Client: The target is L-rhamnose mutarotase from Paenibacillaceae: MEKRAFTINIKAGAEAEYKRRHEAVWPRVREALRRHGVRSYSIFMQGTTLFAYMEMEGDFEESFRQLHQDPASVEWRDYMSDLIIRDENMGFHFLECVFRLDGFEPHREGASVRHEASR

The starting nanobody, numbered sequentially, is: QVQLQESGGGLVQAGGSLRLSCAASGGTLRIFAMGWFRQAPGKEREFVAASLRNPLFIYYADSVRGRFTISRDNAKNTVYLEMNSLKPEDTAVYYCAASTDVNAVVFDEEGYEFWGQGTQVTVSS

In silico complex, binder last:
């Protein structure tokens, strides 16, 4: 499972419309995400900065490249393009992972730690 | 202004391979997208492949996916197209194109401001 985070910036004043469009993400876009190996995808907003976290099966670079050029993804990006501040990387700013803790093992000494190692 | 020079075209038998190159020179603008289009006789020019500066952002036409590989050397402002498993249907003039507009739709020729003169690729059966 590949885990990546990135930021996207939106234009000033676009916050409410960005949220509104994501209330009804097109079914064919959700299908494209699943088809190309996305298993978890969350987008958080602070001001005009979006923080995205994605979990993807397979090789991330190849799977992301395939997802990015999928016709459904292309149409969605065109639809969203009036809100997004683009740059050389289409507005995607991938973040360096500086700490990762995956799958806590249950501990016998009374610690209450939930572990979902197979999910 | 940005000038594009293609090279590497030629005649090859079906199943063969060719490597195209396109070097950008001139101008002060930072190039966003570099790509390849092709035009067969009597047909409309069609998208083949494109690359942004970051190789995570690469695009292929369905007809060439898996057979062609685009790559880019940003230091040389050069884009390459490795064409493998060539078919007679790949016979066309191949044009290099470049765009400086980060909002361009990279598979639409309307998004490209600069064009090379083209290089002929002929695939014989």
């Amino acid at each position: 499972m590949e885990k990546r985070a990135f930021t996207i910036n939106i234009k000033a004043g676009a916050e409410a419309e960005y949220k509104r469009r994501h209330e009804a993400v097109w079914p064919r876009v959700r299908e494209a995400l699943r088809r190309h190996g996305v298993r978890s995808y969350s987008i958080f907003m602070q001001g005009t900065t979006l923080f995205a976290y994605m979990e993807m099966e397979g090789d991330f670079e190849e799977s992301f490249r395939q997802l990015h050029q999928d016709p459904a993804s292309v149409e969605w990006r065109d639809y969203m393009s009036d809100l997004i501040i683009r740059d050389e990387n289409m507005g995607f700013h991938f973040l360096e992972c500086v700490f990762r803790l995956d799958g806590f093992e249950p501990h016998r000494e009374g610690a209450s730690v939930r572990h979902e190692a197979s999910r | 202004q940005v000038q594009l020079q293609e090279s590497g075209g030629g005649l090859v038998q079906a199943g063969g391979s060719l490597r195209l190159s396109c070097a950008a020179s001139g101008g002060t603008l930072r190039i966003f997208a570099m790509g390849w289009f092709r035009q067969a006789p009597g047909k409309e020019r069609e998208f083949v492949a494109a690359s942004l500066r970051n190789p995570l952002f690469i695009y292929y036409a369905d007809s060439v996916r898996g057979r062609f590989t685009i790559s880019r050397d940003n230091a040389k402002n050069t884009v390459y197209l490795e064409m493998n498993s060539l078919k007679p249907e790949d016979t066309a003039v191949y044009y290099c194109a470049a765009s400086t507009d980060v909002n361009a739709v990279v598979f639409d020729e309307e998004g490209y401001e600069f064009w090379g003169q083209g290089t002929q690729v002929t695939v014989s059966s």

Consultant: All structures and binding outcomes here are computed predictions, and none has been checked by experiment.

Client: The first candidate is V105->N in the binder's CDR3, where the valine only grazes target D78. True or false: it binds about as well as the starting design?

Consultant: False, it is predicted to bind better and becomes the best design so far. N105 has no steady partner, but the backbones of binder V102 and A104 gain hydrogen bonds to target R86, while binder R53 loses its salt bridge to target E88. The benefit may be indirect, through the loop's shape.

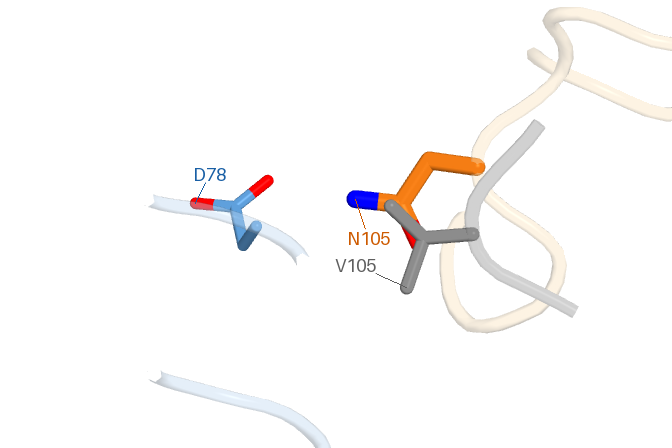
V105->N near target D78, with the old side chain gray, the new one orange and target residues blue. The close-ups each come from a single predicted structure, whose polar contacts are dashed; the text follows the consensus of the predictions, so the two can differ.

Client: Next is F57->W/I58->F in CDR2. F57 lies against target H68, N89, M90 and F92, and I58 against target R65. How would you characterise the effect?

Consultant: Strongly unfavourable in the prediction. W57 reaches target F64 and R77, and F58 adds target Q69, but binder P55 and Y59 lose their hydrogen bonds to target R65 and H68. Enlarging both residues may unseat their present neighbours.

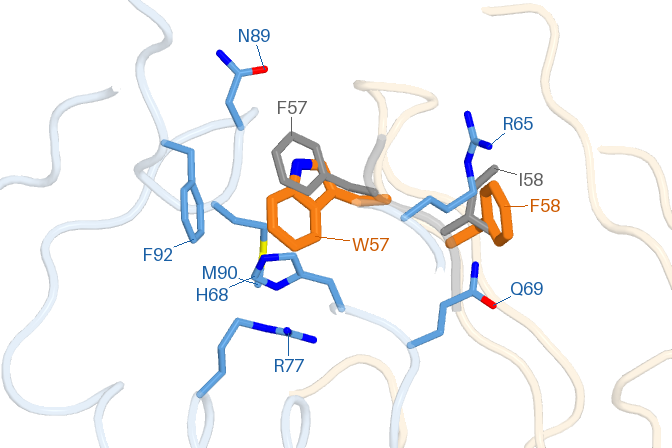
F57->W/I58->F with target R65, H68, Q69, M90 and F92.

Client: L56->F/I58->F also replaces the CDR2 leucine that rests on target E61, F64 and F94. Is it an improvement or a liability?

Consultant: A predicted liability. F56 loses target F94, F58 still meets only target R65, and the backbone hydrogen bond to R65 passes from binder P55 to F56. The rings may fit less well, though this pair cannot show which matters.

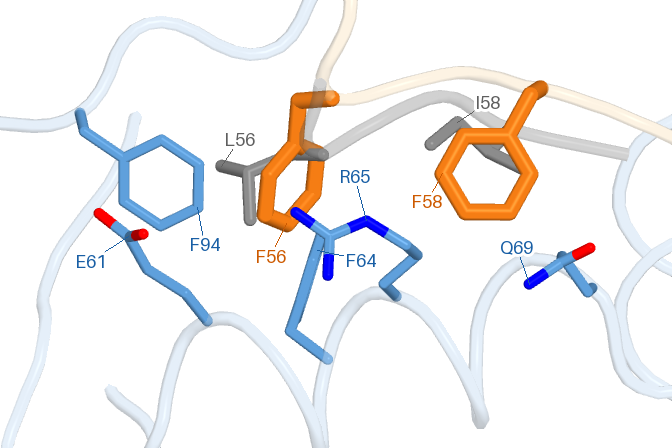
L56->F/I58->F with target E61, F64, R65 and F94.

Client: Y59 in CDR2 touches target H68 and hydrogen-bonds to it. Were the binder to carry Y59->W, how would it fare?

Consultant: Likely on par with the best design so far, so Y59 stays. W59 gives up the hydrogen bond but spreads across target H68, Q69 and M90. The broader contact plausibly offsets the loss.

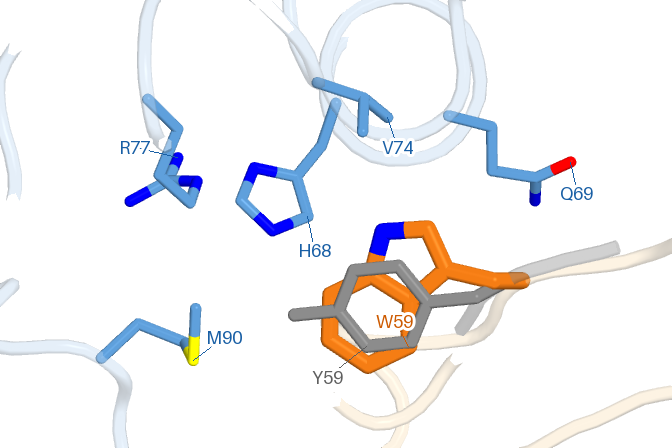
Y59->W with target H68, Q69 and M90.

Client: In what direction, if any, would L56->F alone move binding, given the leucine's contacts with target E61, F64 and F94?

Consultant: Downward, the prediction says. F56 keeps those partners, yet binder V102 and A104 lose their backbone hydrogen bonds to target R86. The local contacts don't explain it, though a rigid ring may shift how the binder sits.

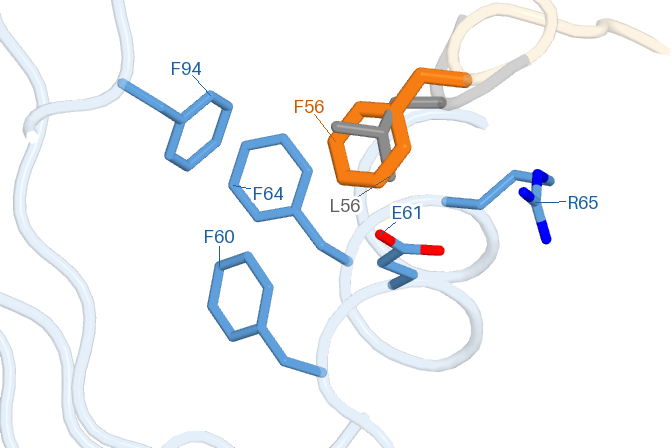
L56->F with target E61, F64 and F94.

Client: Does I58->F alone, at the position leaning on target R65, improve recognition?

Consultant: No, predicted recognition is about the same, and I58 stays. F58 lies against R65 as the isoleucine does. Binder N54 gains a hydrogen bond to target N89 while binder A104 loses one to target R86, so the changes may cancel.

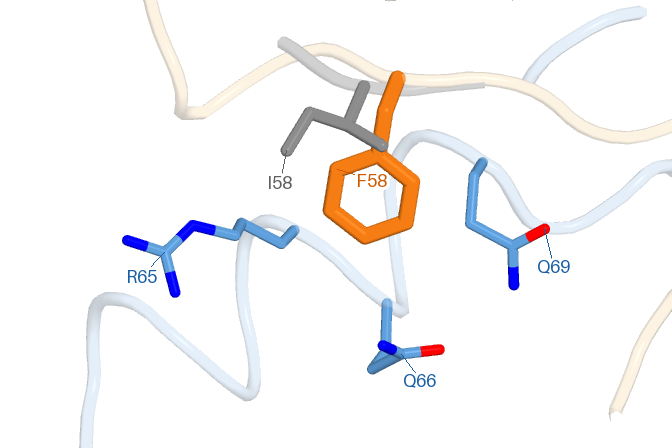
I58->F with target R65, Q66 and Q69.

Client: L56->H/Y59->R replaces the leucine beside target E61, F64 and F94, and the tyrosine bonded to target H68. Binding stays about equal: true or false?

Consultant: False, it is predicted to be far worse. H56 hydrogen-bonds to E61 but leaves F94, and R59 bonds to the backbone of H68 and moves toward target V74. Binder P55 and I58 let go of target R65. The new polar bonds probably fail to repay the lost hydrophobic and aromatic packing.

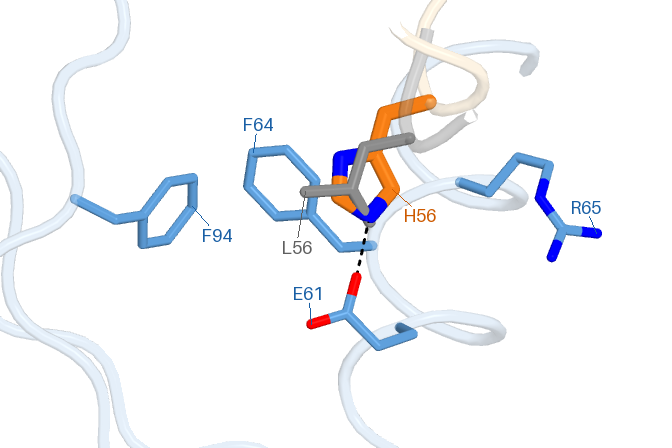
L56->H with target E61, F64, R65 and F94.

Client: How would you describe L52->A/V102->M? L52 in CDR2 touches target M90, while V102 in CDR3 touches target D87 and bonds to target R86 through its backbone.

Consultant: Binding is predicted to suffer. The pose shifts, A52 meets target E88 instead, and M102 only brushes D87 and E88. Binder R53 gains a salt bridge to E88 as binder R30 loses its own, and binder F57 leaves M90. Either original residue may help hold the binder in position.

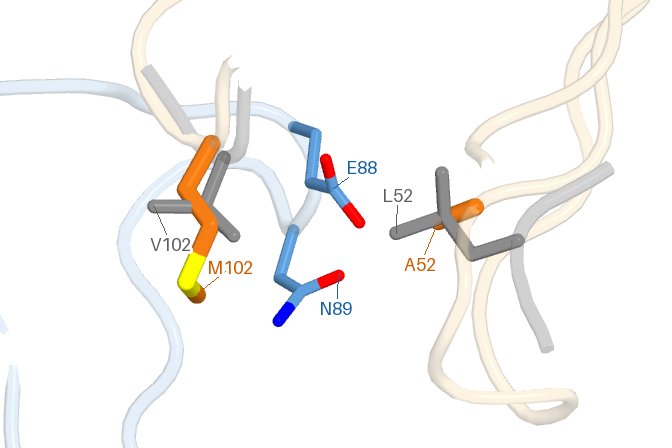
L52->A/V102->M near target E88 and N89, with the old binder laid onto the new pose.

Client: Does I58->G, removing the side chain that meets target R65, help or hurt?

Consultant: It is predicted to hurt. G58 hardly reaches target R65 or Q69. Glycine offers no side chain to cover the arginine's aliphatic stem and may also loosen the loop.

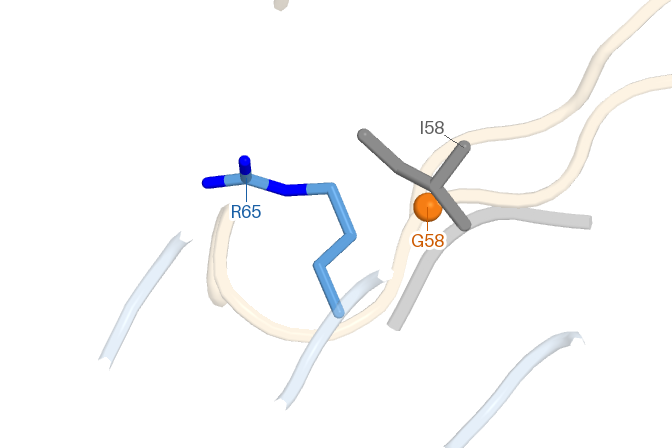
I58->G with target R65.

Client: In CDR2, N54 just skims target N89, and F57 sits among target H68, N89, M90 and F92. How would N54->A/F57->W fare?

Consultant: Likely worse than the best design so far. A54 makes little contact. W57 adds target F64 and R77 and bonds to the backbone of N89, but binder Y59 loses H68 altogether. The larger ring may compete with that tyrosine, although the alanine could contribute too.

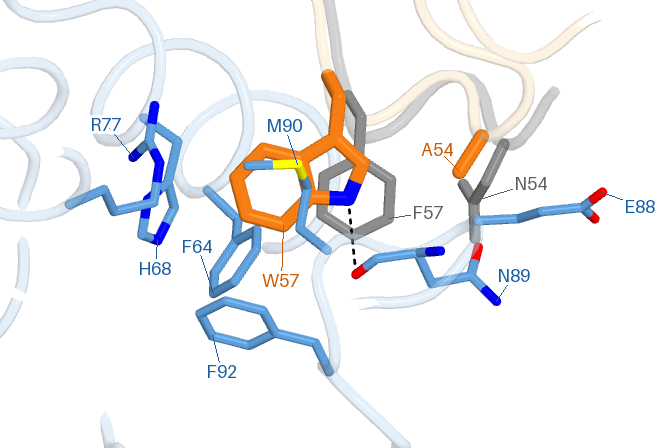
N54->A/F57->W with target F64, H68, R77, N89 and M90.

Client: F57->W/Y59->W changes that same phenylalanine and the tyrosine bonded to target H68. Which way does binding move, if at all?

Consultant: Upward in the prediction, making this the best design so far. W57 keeps the old partners and adds target F64. W59 bonds to the backbone of H68 and touches target M90, and binder N54 bonds to target N89. Since Y59->W alone is neutral and W57 loses in both candidates that retain Y59, the tryptophans probably suit each other.

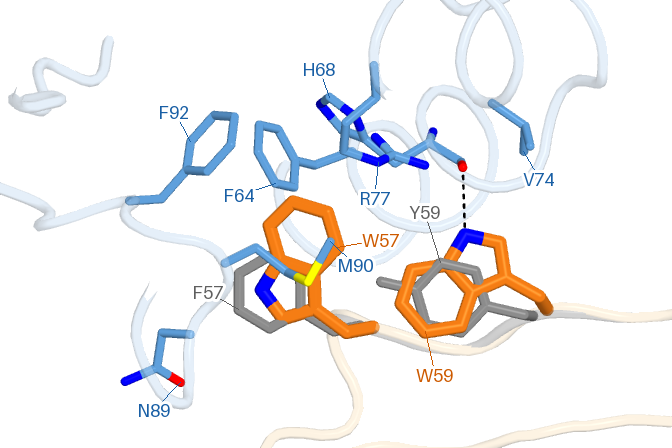
F57->W/Y59->W with target F64, H68, N89, M90 and F92.

Client: With both tryptophans in place, I58 only grazes target R65 and Q69. Does I58->F improve recognition now?

Consultant: No, predicted recognition worsens. F58 settles against both, but binder P55 loses its bond to target R65, binder W57 leaves target N89, and binder Y60 loses packing with target Q69. The ring seems to gain contact at its neighbours' expense.

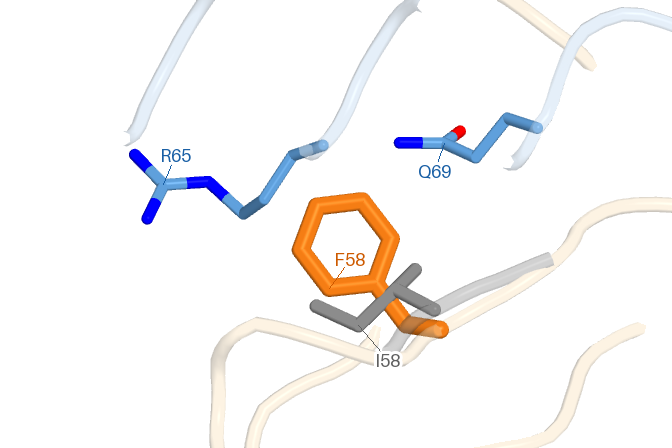
I58->F with target R65 and Q69.

Client: I58->F/N103->Y pairs that mutation with one in CDR3, where N103 makes slight contact with target R86. True or false: it roughly matches the best design so far?

Consultant: False, it is predicted to bind far better, and both mutations carry forward. Y103 lies against target S81 and R86 and hydrogen-bonds to the backbone of target I84 and R86. Binder L56, F58 and W59 all form hydrogen bonds with target R65. As I58->F alone loses, the tyrosine probably drives the gain by anchoring CDR3, though it is never tried separately.

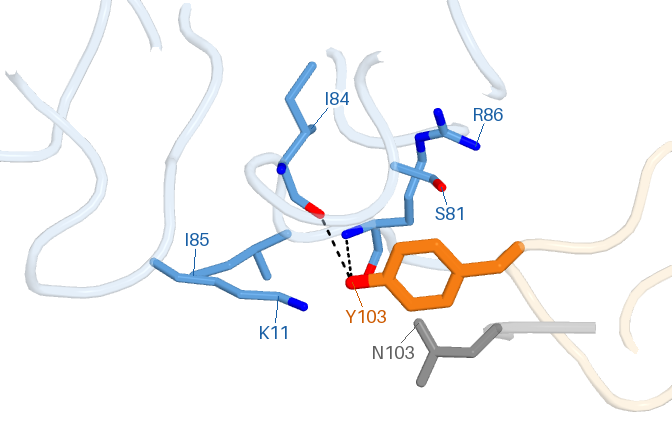
N103->Y with target S81, I84 and R86.

Client: What is the effect of W57->F/E109->P? W57 contacts target F64, R65, M90 and F92, and E109 in CDR3 has no steady partner.

Consultant: Predicted binding suffers badly. F57 swaps R65 for target H68, and binder L56, F58 and W59 lose their bonds to R65. P109 makes no lasting contact. The smaller ring may no longer support that arrangement, or proline may distort CDR3.

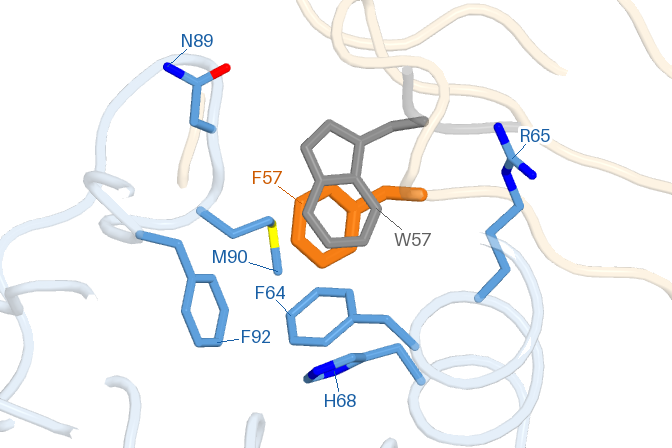
W57->F with target F64, R65, H68, M90 and F92.

Client: R30 in CDR1 touches target E88 and forms a salt bridge with it, while F58 touches and bonds to target R65. Is R30->K/F58->V an asset or a liability?

Consultant: A large predicted liability. K30 keeps the salt bridge without the packing. V58 still touches R65, but its backbone bonds to target Q69, and binder L56 and W59 lose their bonds to R65. The rearranged CDR2 is a plausible cause, though the lysine may share responsibility.

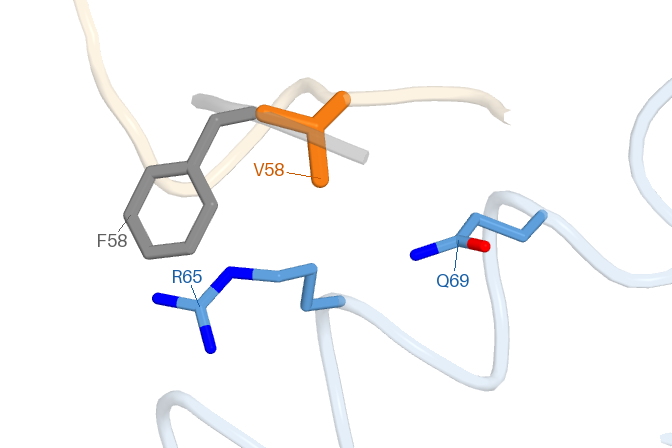
F58->V with target R65 and Q69.

Client: How would the binder fare with W57->I/F58->D, replacing the rings that cover target F64, R65, M90 and F92?

Consultant: Likely far worse. No reliable pose emerges, so I cannot describe new contacts. Aspartate might seem a natural partner for target R65, but losing both rings probably removes too much nonpolar surface.

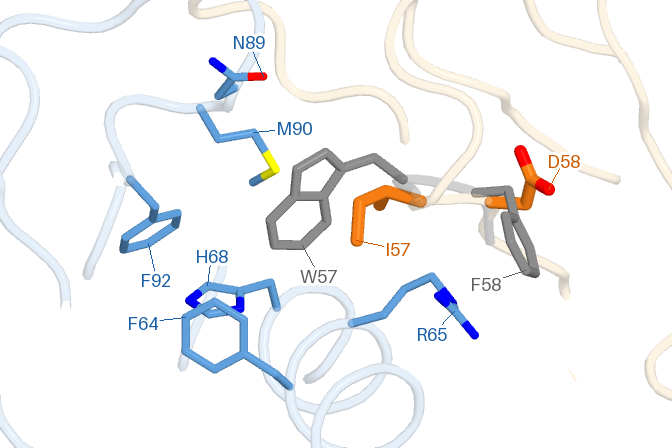
W57->I/F58->D near target F64, R65, M90 and F92, with the variant laid onto the earlier design's pose.

Client: F58->W changes just the residue resting on target R65 and bonding to it through its backbone. Where does binding go?

Consultant: Sharply downward in the prediction. W58 still touches R65 but loses the hydrogen bond, and binder W57 picks up target H68. The bulkier ring may displace the backbone, though these small changes don't fully explain the drop.

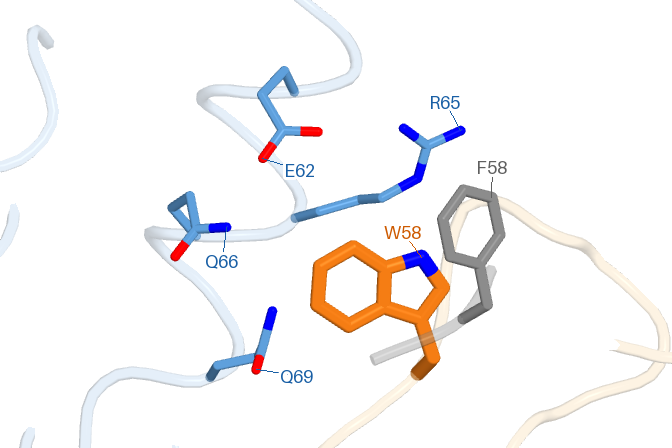
F58->W with target E62, R65, Q66 and Q69.

Client: Which design is best overall?

Consultant: The one carrying F57->W/I58->F/Y59->W/N103->Y/V105->N, predicted to bind far better than the start, with a confidently modelled interface: QVQLQESGGGLVQAGGSLRLSCAASGGTLRIFAMGWFRQAPGKEREFVAASLRNPLWFWYADSVRGRFTISRDNAKNTVYLEMNSLKPEDTAVYYCAASTDVYANVFDEEGYEFWGQGTQVTVSS

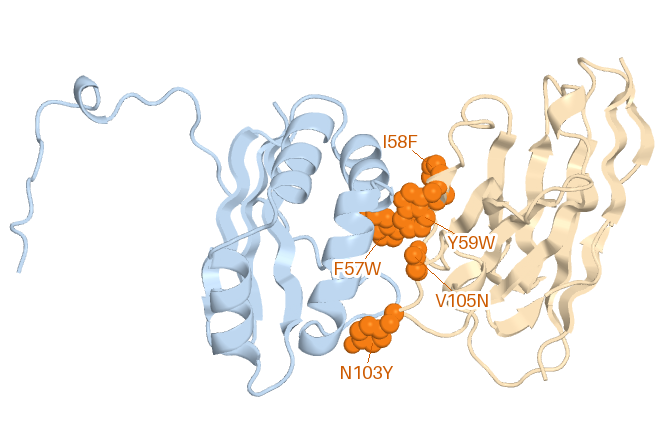
The final complex, with the target pale blue, the binder pale orange and side chains that differ from the start as orange spheres.

Client: What does this target want from a binder?

Consultant: The predictions favor an aromatic CDR2 over target F64, R65, Q69, M90 and F92. That means tryptophans together at binder positions 57 and 59 and, once Y103 is present, phenylalanine at 58, with hydrogen bonds gathered around target R65. In CDR3 they favor tyrosine at 103, offering a ring and hydrogen bonds to the target's S81 to R86 stretch, and asparagine at 105, which seems to act indirectly.

They also favor keeping the binder's aliphatic L52, L56 and V102, and R30 opposite target E88, although of these only L56 is changed alone. Avoid phenylalanine at 56 and glycine or tryptophan at 58, and be wary of trading CDR2's hydrophobic packing for polar or charged groups. Above all, judge these positions together, since the same mutation can be predicted to lose in one setting and belong to the best design in another.